User: The target is adenosylcobinamide kinase from Actinomycetes: MLGSAQGSPTGRTLILGGARSGKSAQAEGLLATDRPAVYLATGRRDPADADFSARIAAHTARRPPEWRTVELSTGAELPARLRELAASTPATPVLVDDLATWLAGLFDDHDVWADSATVGPSAREQLDLLVSAVAAYGSPLVLVSAEVGLGVIPSTRSGRLFRDELGALNARLAEVCDEVFLVVAGLPLRLR

The starting minibinder is: SLEAYKAATEGWENEKYETLFAIRTYMRWDKKGAKTSDEALKKEYKRDYKELKKAEPKVKKALQAIIDALKKKVAELEAAQ

In silico complex, binder last:
Amino acid sequence: MLGSAQGSPTGRTLILGGARSGKSAQAEGLLATDRPAVYLATGRRDPADADFSARIAAHTARRPPEWRTVELSTGAELPARLRELAASTPATPVLVDDLATWLAGLFDDHDVWADSATVGPSAREQLDLLVSAVAAYGSPLVLVSAEVGLGVIPSTRSGRLFRDELGALNARLAEVCDEVFLVVAGLPLRLR
Amino acid sequence: SLEAYKAATEGWENEKYETLFAIRTYMRWDKKGAKTSDEALKKEYKRDYKELKKAEPKVKKALQAIIDALKKKVAELEAAQ
């Protein structure tokens, strides 16, 4: 169980896994500590989607009631909120769930889809700010991300760019995190 | 065991969420991409959108059927306790 891995001086952990891996439950288990954590929810609400609302409610009910959920509505909010929370002494424990939905929202914010072979400079800036905020975070920080887009294969330029940029982001974050796990079938495999 | 079926149910709920998220995200980008002046690329976005729009309710239904079957098994095991 990942919750027993206590050796990291900064506590920055990247958790990768597929949809049925149990990655979110593993991430939550890492932060079941004496200090309440802040859950940064990167999925953006669609009020017309009852399935999404039910999923959010189920996830909220699973988390400890003393945790605070912050729903992010722009891509810029994630690196900014991490810098804000890092200013506490000690810095607030944080769970970010998840980087795939964050990146999709960033693409939306920066119009990264049309005729583009790259994310462009404004989206690139936010990606760089996120990596910097994670590198500087000094208390338990757990990031949940997809390791691959296994369920839907993109057939267009924008979808392929998204898949490539998520992979690149995961690689950059793995470089700055103290621990990296791949969760398969509920089993965490340490990658670093 | 009951715990194993509960874990499988949660896994498939998350599979449904991530799969539909991807489909709906690509559909949204396809609609925006179809406004390009490049006619060949416009056709690709429009075709992909049509395929995903047709697939989305079928994928949702198939995933829900798996989840419902697992929830039924969980309920059976809980009633046997």

Where does it sit?

Advisor: Its first helix runs from target Ala19 and Arg20, past Arg55, to Asp108 and Trp113. Its second helix meets the target loop around Thr156. All structures and binding outcomes here are computed, and none has been checked by experiment.

User: Binder Ala8 has no steady target contact. What does Ala8→Glu do?

Advisor: Predicted binding is essentially unchanged, so Ala8 stays. Glutamate finds no lasting partner either, which probably explains it.

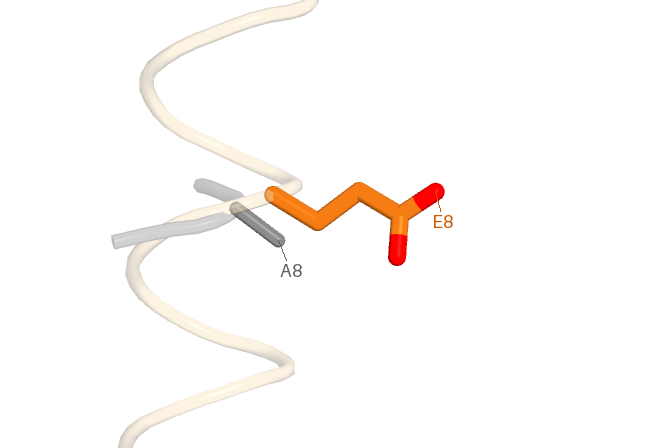
Ala8→Glu, with the old side chain gray and the new orange; target residues, blue in close-ups, are too distant to appear. Each close-up shows one of several predicted models, with close polar atoms joined by dashes; the description keeps to bonds found in a majority of the models.

User: What about Gly33→Ala? The glycine only grazes target Trp113.

Advisor: Predicted binding is improved, making this the best design so far. The added methyl rests against Trp113, probably burying some of the ring while also steadying the binder's helix.

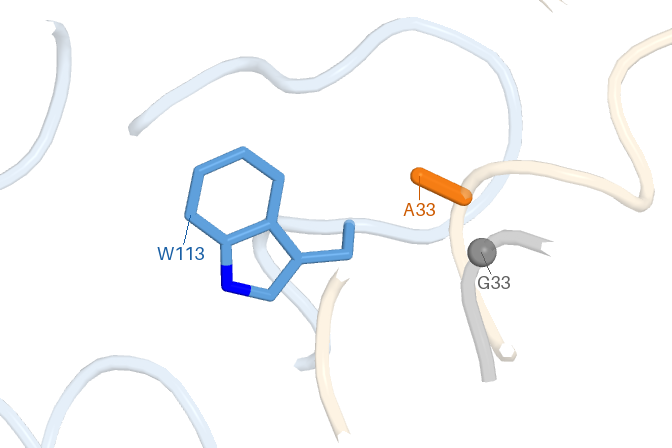
Gly33→Ala beside target Trp113.

User: And Ala33→Leu/Asp48→Pro? Ala33 meets target Trp113, while Asp48 touches target Thr156 and hydrogen-bonds to the Arg157 backbone.

Advisor: Predicted binding is greatly reduced, and neither is kept. No reliable binding arrangement emerges. Proline cannot supply that hydrogen bond and may distort the second helix, though its effect is not isolated.

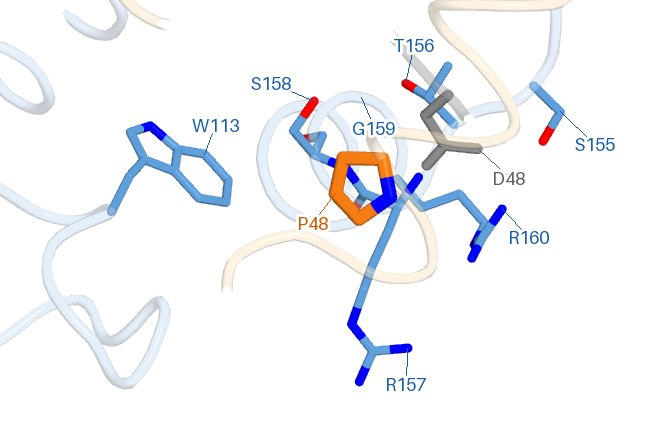
Asp48→Pro overlaid on the earlier pose, near target Thr156 and Arg157.

User: Binder Lys16 forms a salt bridge with target Asp51, and Asp30 hydrogen-bonds to target Ser158. How does Lys16→Arg/Asp30→Glu fare?

Advisor: It is predicted to impair binding and is dropped. Both interactions survive, and Glu30 also reaches the Ser158 backbone, so the contacts do not explain the decline.

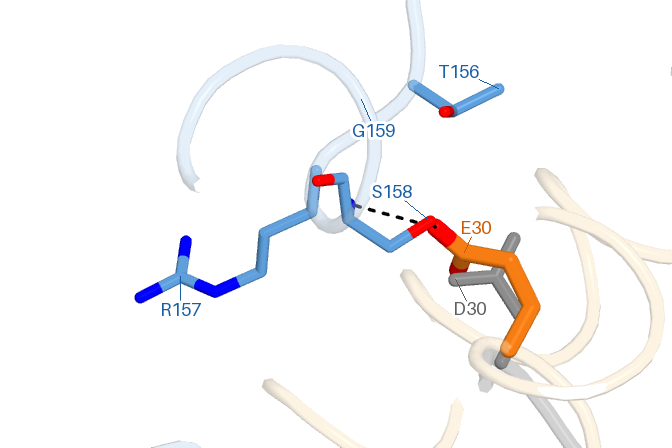
Asp30→Glu with target Ser158 and its neighbors.

User: What of Glu15→Arg/Lys16→Phe/Ile23→Lys? The originals pair with target Arg20, pair with Asp51 and touch Ile153, respectively.

Advisor: Predicted binding falls sharply, with no dependable placement, so the mutant is discarded. Plausibly, arginine repels target Arg20, phenylalanine forfeits a salt bridge, and lysine brings charge to a hydrophobic contact.

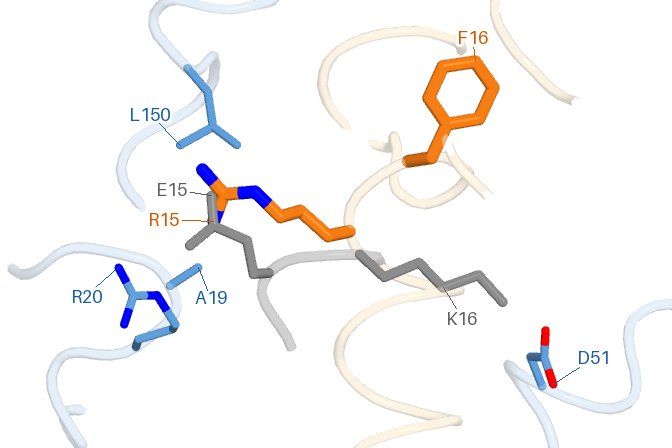
Glu15→Arg/Lys16→Phe overlaid on the earlier pose, near target Arg20 and Asp51.

User: And Glu15→Leu/Tyr26→Ser? Glu15 contacts target Ala19 and Arg20, and Tyr26 lies against target Ile153, Gly159 and Phe162.

Advisor: Predicted binding is reduced, so both originals stay. Leu15 touches Arg20 without a salt bridge. Ser26 meets target Pro154 and hydrogen-bonds to Thr156 and Ser158, which may be a poor exchange for aromatic packing.

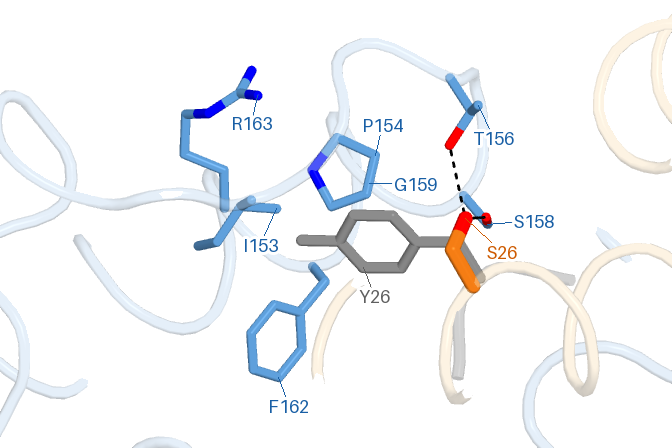
Tyr26→Ser among target Ile153, Pro154, Thr156, Ser158 and Phe162.

User: What happens with Trp12→Glu/Tyr45→Trp/Ala55→Met? These positions touch target Arg20, Arg157 and Pro154, respectively.

Advisor: The mutant is predicted to impair binding severely and is set aside. Its position on the target is uncertain. Larger side chains at binder positions 45 and 55 might crowd the interface.

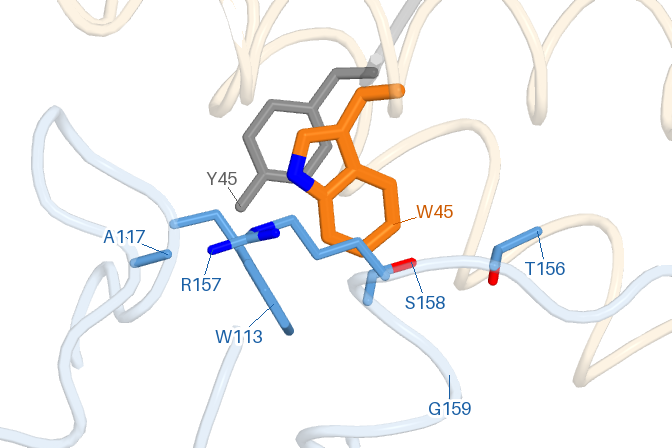
Tyr45→Trp overlaid on the earlier pose, near target Trp113 and Arg157.

User: And Trp12→Ser/Ala22→Thr/Trp29→Tyr? Trp12 touches target Arg20, and Ala22 brushes target Ile153. Trp29 nestles among target Ala104, Phe107, Trp113, Ser158 and Phe162, hydrogen-bonding to Asp108.

Advisor: Predicted binding is greatly reduced, and none is retained. No convincing complex forms. Tyrosine may fill that largely hydrophobic pocket less well than tryptophan, but the other replacements could contribute.

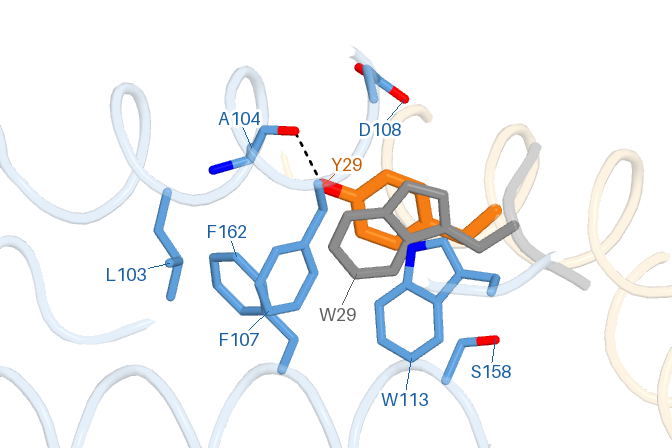
Trp29→Tyr with target Phe107, Asp108, Trp113 and Phe162.

User: Thr36, in the binder's loop, hardly reaches target Asp115. What does Thr36→Tyr do?

Advisor: It is predicted to impair binding greatly, so Thr36 stays. The binder cannot be placed reliably, which so marginal a contact does not explain.

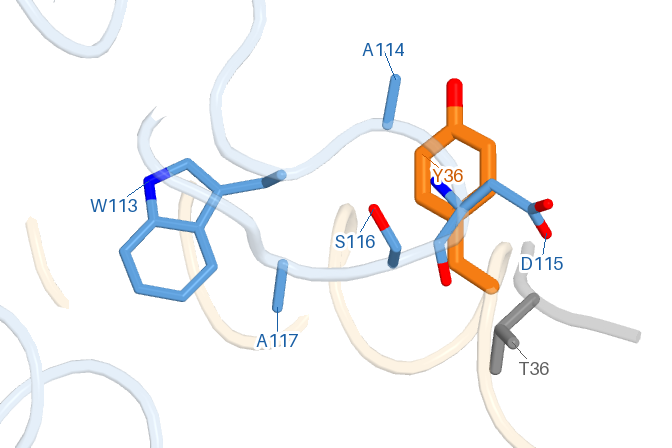
Thr36→Tyr overlaid on the earlier pose, near target Asp115.

User: How about Arg28→Met, where arginine forms a salt bridge with target Asp108?

Advisor: Predicted binding is strongly reduced, and Arg28 remains. Methionine still touches Asp108 but cannot balance its charge. As this replacement comes alone, the salt bridge looks important.

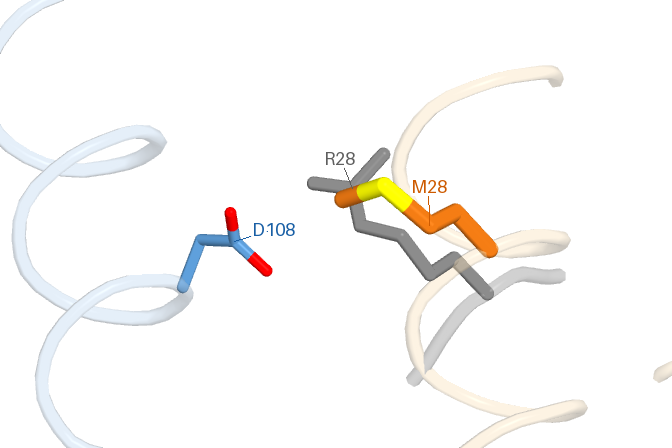
Arg28→Met beside target Asp108.

User: What about Trp12→Tyr/Asn14→Asp/Ala62→Glu? Trp12 touches target Arg20, Asn14 touches target Ala19 and hydrogen-bonds to Arg55, and Ala62 has no steady partner.

Advisor: Predicted binding is improved, and all three join Ala33 in the best design so far. Tyr12 adds a hydrogen bond to Arg20, while Asp14 forms a salt bridge with Arg55 and hydrogen-bonds to target His59. Glu62 makes no lasting contact. Elsewhere, binder Glu44 pairs with target Arg160. Better charge matching may help, though no single replacement can be credited.

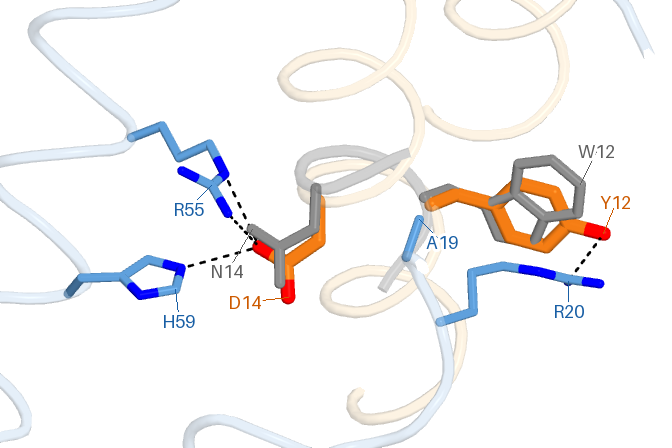
Trp12→Tyr/Asn14→Asp with target Arg20, Arg55 and His59.

User: And Asp14→Phe/Thr19→Phe/Leu41→Tyr? Asp14 holds target Arg55 and His59, Thr19 touches target Ile153, and Leu41 touches target Arg157.

Advisor: Predicted binding drops steeply, so none carries forward. There is no trustworthy docked structure. Losing Asp14's polar contacts and introducing bulky rings could both hurt.

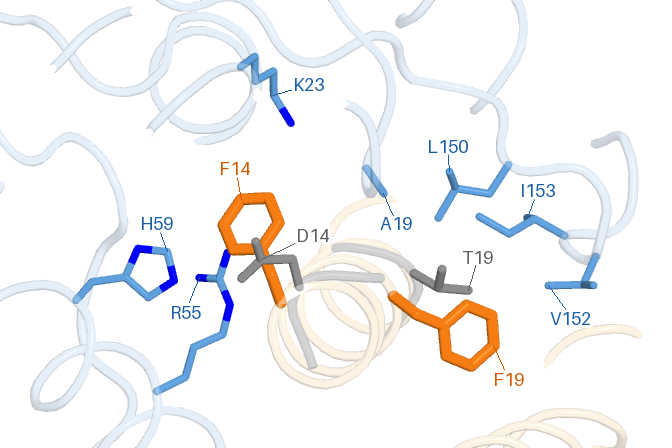
Asp14→Phe/Thr19→Phe overlaid on the earlier pose, near target Arg55, His59 and Ile153.

User: How does Gly11→Glu/Tyr17→Asp/Ala33→Leu fare? Gly11 skims target Ala19 and Arg20, Tyr17 rests on target Phe52 and Arg55, and Ala33 meets target Trp113.

Advisor: It is predicted to impair binding and is dropped. Glu11 only grazes Arg20, and Asp17 trades ring packing for a salt bridge with Arg55. Leu33 reaches target Ala117 as well as Trp113, while binder Trp29 loses target Phe107. Poorer aromatic packing may be the cost.

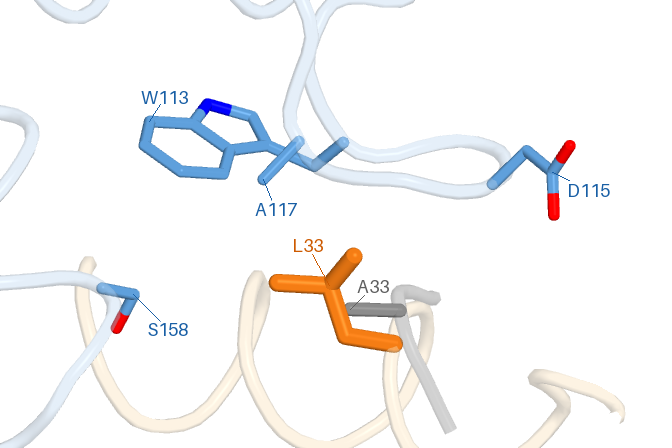
Ala33→Leu with target Trp113 and Ala117.

User: What about Glu13→Ile/Glu18→Met? Glu13 brushes target Arg55, while Glu18 touches target Ala19 and pairs with target Lys23.

Advisor: This mutant is predicted to improve binding and becomes the best design so far. Ile13 has no steady contact, but Met18 lies against target Arg55 and Thr101. Binder Tyr17 and Leu20 gain contact with target Asp51, although the polar links to target Arg20 disappear. A neutral chain may suit position 18 because glutamate, in the starting design, sits near the like-charged target Asp98. Ile13 could also contribute.

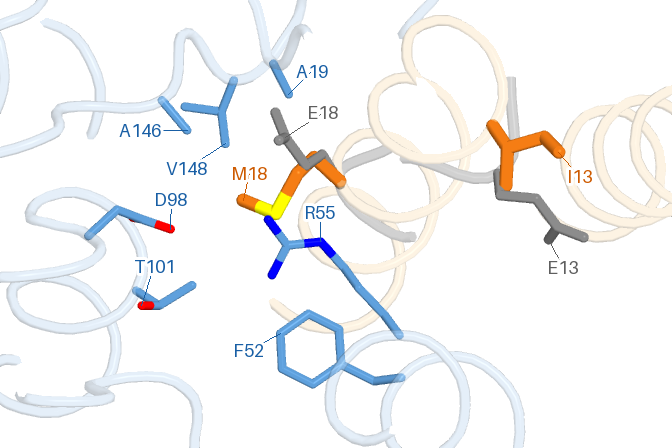
Glu13→Ile/Glu18→Met with target Arg55, Asp98 and Thr101.

User: And Tyr26→Phe/Glu44→Tyr? Tyr26 contacts target Ile153, Gly159 and Phe162, and Glu44 forms salt bridges with target Arg157 and Arg160.

Advisor: Predicted binding is greatly reduced, and both are discarded. No clear binding mode emerges. Removing the acid beside those arginines is a plausible cause, but Tyr26's hydroxyl may matter too.

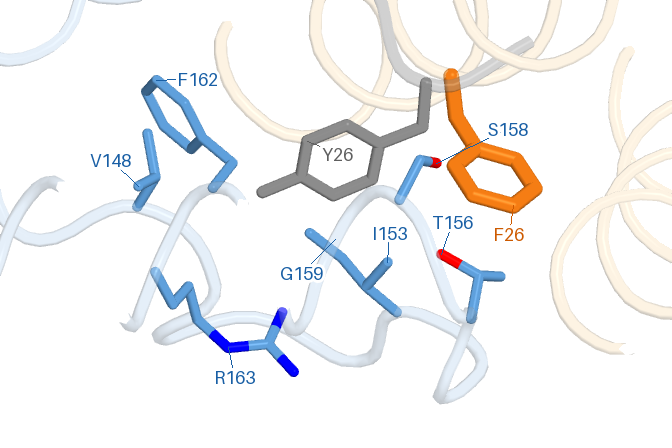
Tyr26→Phe overlaid on the earlier pose, near target Ile153, Gly159 and Phe162.

User: What does Met18→Lys/Arg24→Lys/Lys60→Glu do? Met18 touches target Arg55 and Thr101, Arg24 pairs with target Asp49 and Asp51, and Lys60 also pairs with Asp51.

Advisor: Predicted binding is reduced, so the originals stay. Lys18 pairs with target Asp98 and touches Val148, but Lys24 and Glu60 have no steady partners. The new salt bridge probably fails to repay those lost at the acidic patch.

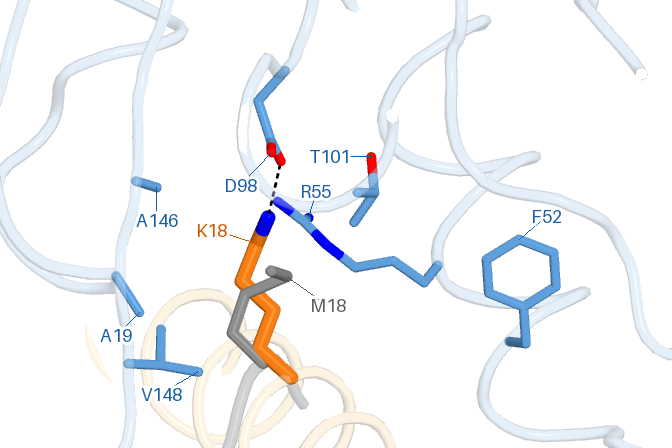
Met18→Lys with target Asp98 and Val148.

User: And Ala7→Gly/Gly11→Lys/Ala22→Ile? Ala7 skims target Ser21, Gly11 skims target Arg20 and Ser21, and Ala22 touches target Val148.

Advisor: Predicted binding is about the same, and the mutant is not adopted. Gly7 has no steady contact, Lys11 leans on Arg20, and Ile22 adds target Ile153. Losses elsewhere, including binder Met18's contact with target Arg55, may offset the gains.

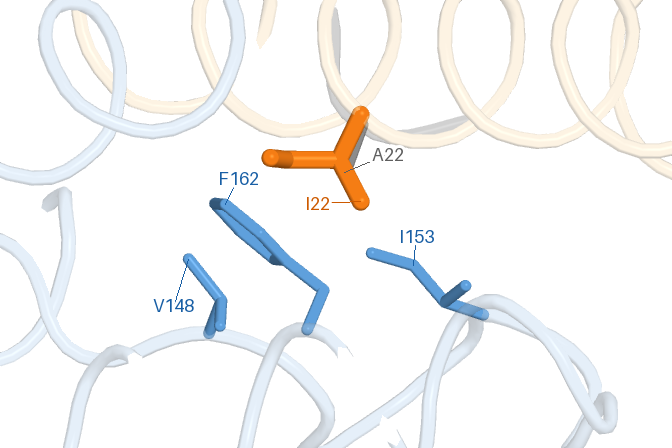
Ala22→Ile with target Val148, Ile153 and Phe162.

User: Which design is best overall?

Advisor: The one carrying Trp12→Tyr/Glu13→Ile/Asn14→Asp/Glu18→Met/Gly33→Ala/Ala62→Glu. Its predicted binding is greatly improved over the start, and its interface is modelled with confidence.

Its sequence is: SLEAYKAATEGYIDEKYMTLFAIRTYMRWDKKAAKTSDEALKKEYKRDYKELKKAEPKVKKELQAIIDALKKKVAELEAAQ

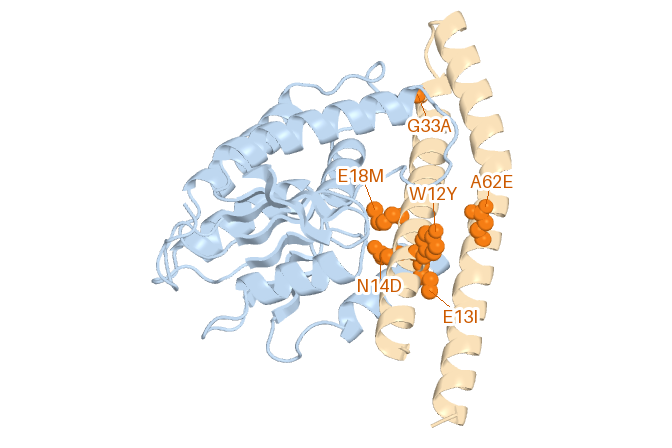
The final complex, with the target pale blue, the binder pale orange and side chains that differ from the start as orange spheres.

User: What does this target want from a binder?

Advisor: The predictions favor a hydrophobic face on the first helix. Binder Trp29 fills the pocket lined by target Phe107, Trp113 and Phe162, Tyr26 lies against target Ile153, and a small Ala33 meets Trp113. Binder Tyr17, Met18 and Phe21 cover the area around target Arg55 and Thr101.

Around that face they favor complementary charges: binder Asp14 for target Arg55, Arg24 and Lys60 for the target's Asp49 and Asp51 patch, Arg28 for target Asp108, and Glu44 for target Arg157 and Arg160.

Single replacements support alanine over glycine at binder position 33, keeping Arg28, and avoiding tyrosine at 36. Combined mutants suggest, less certainly, avoiding smaller residues at 17, 26 and 29, proline in the second helix, several bulky additions at once, and removal or reversal of those matched charges.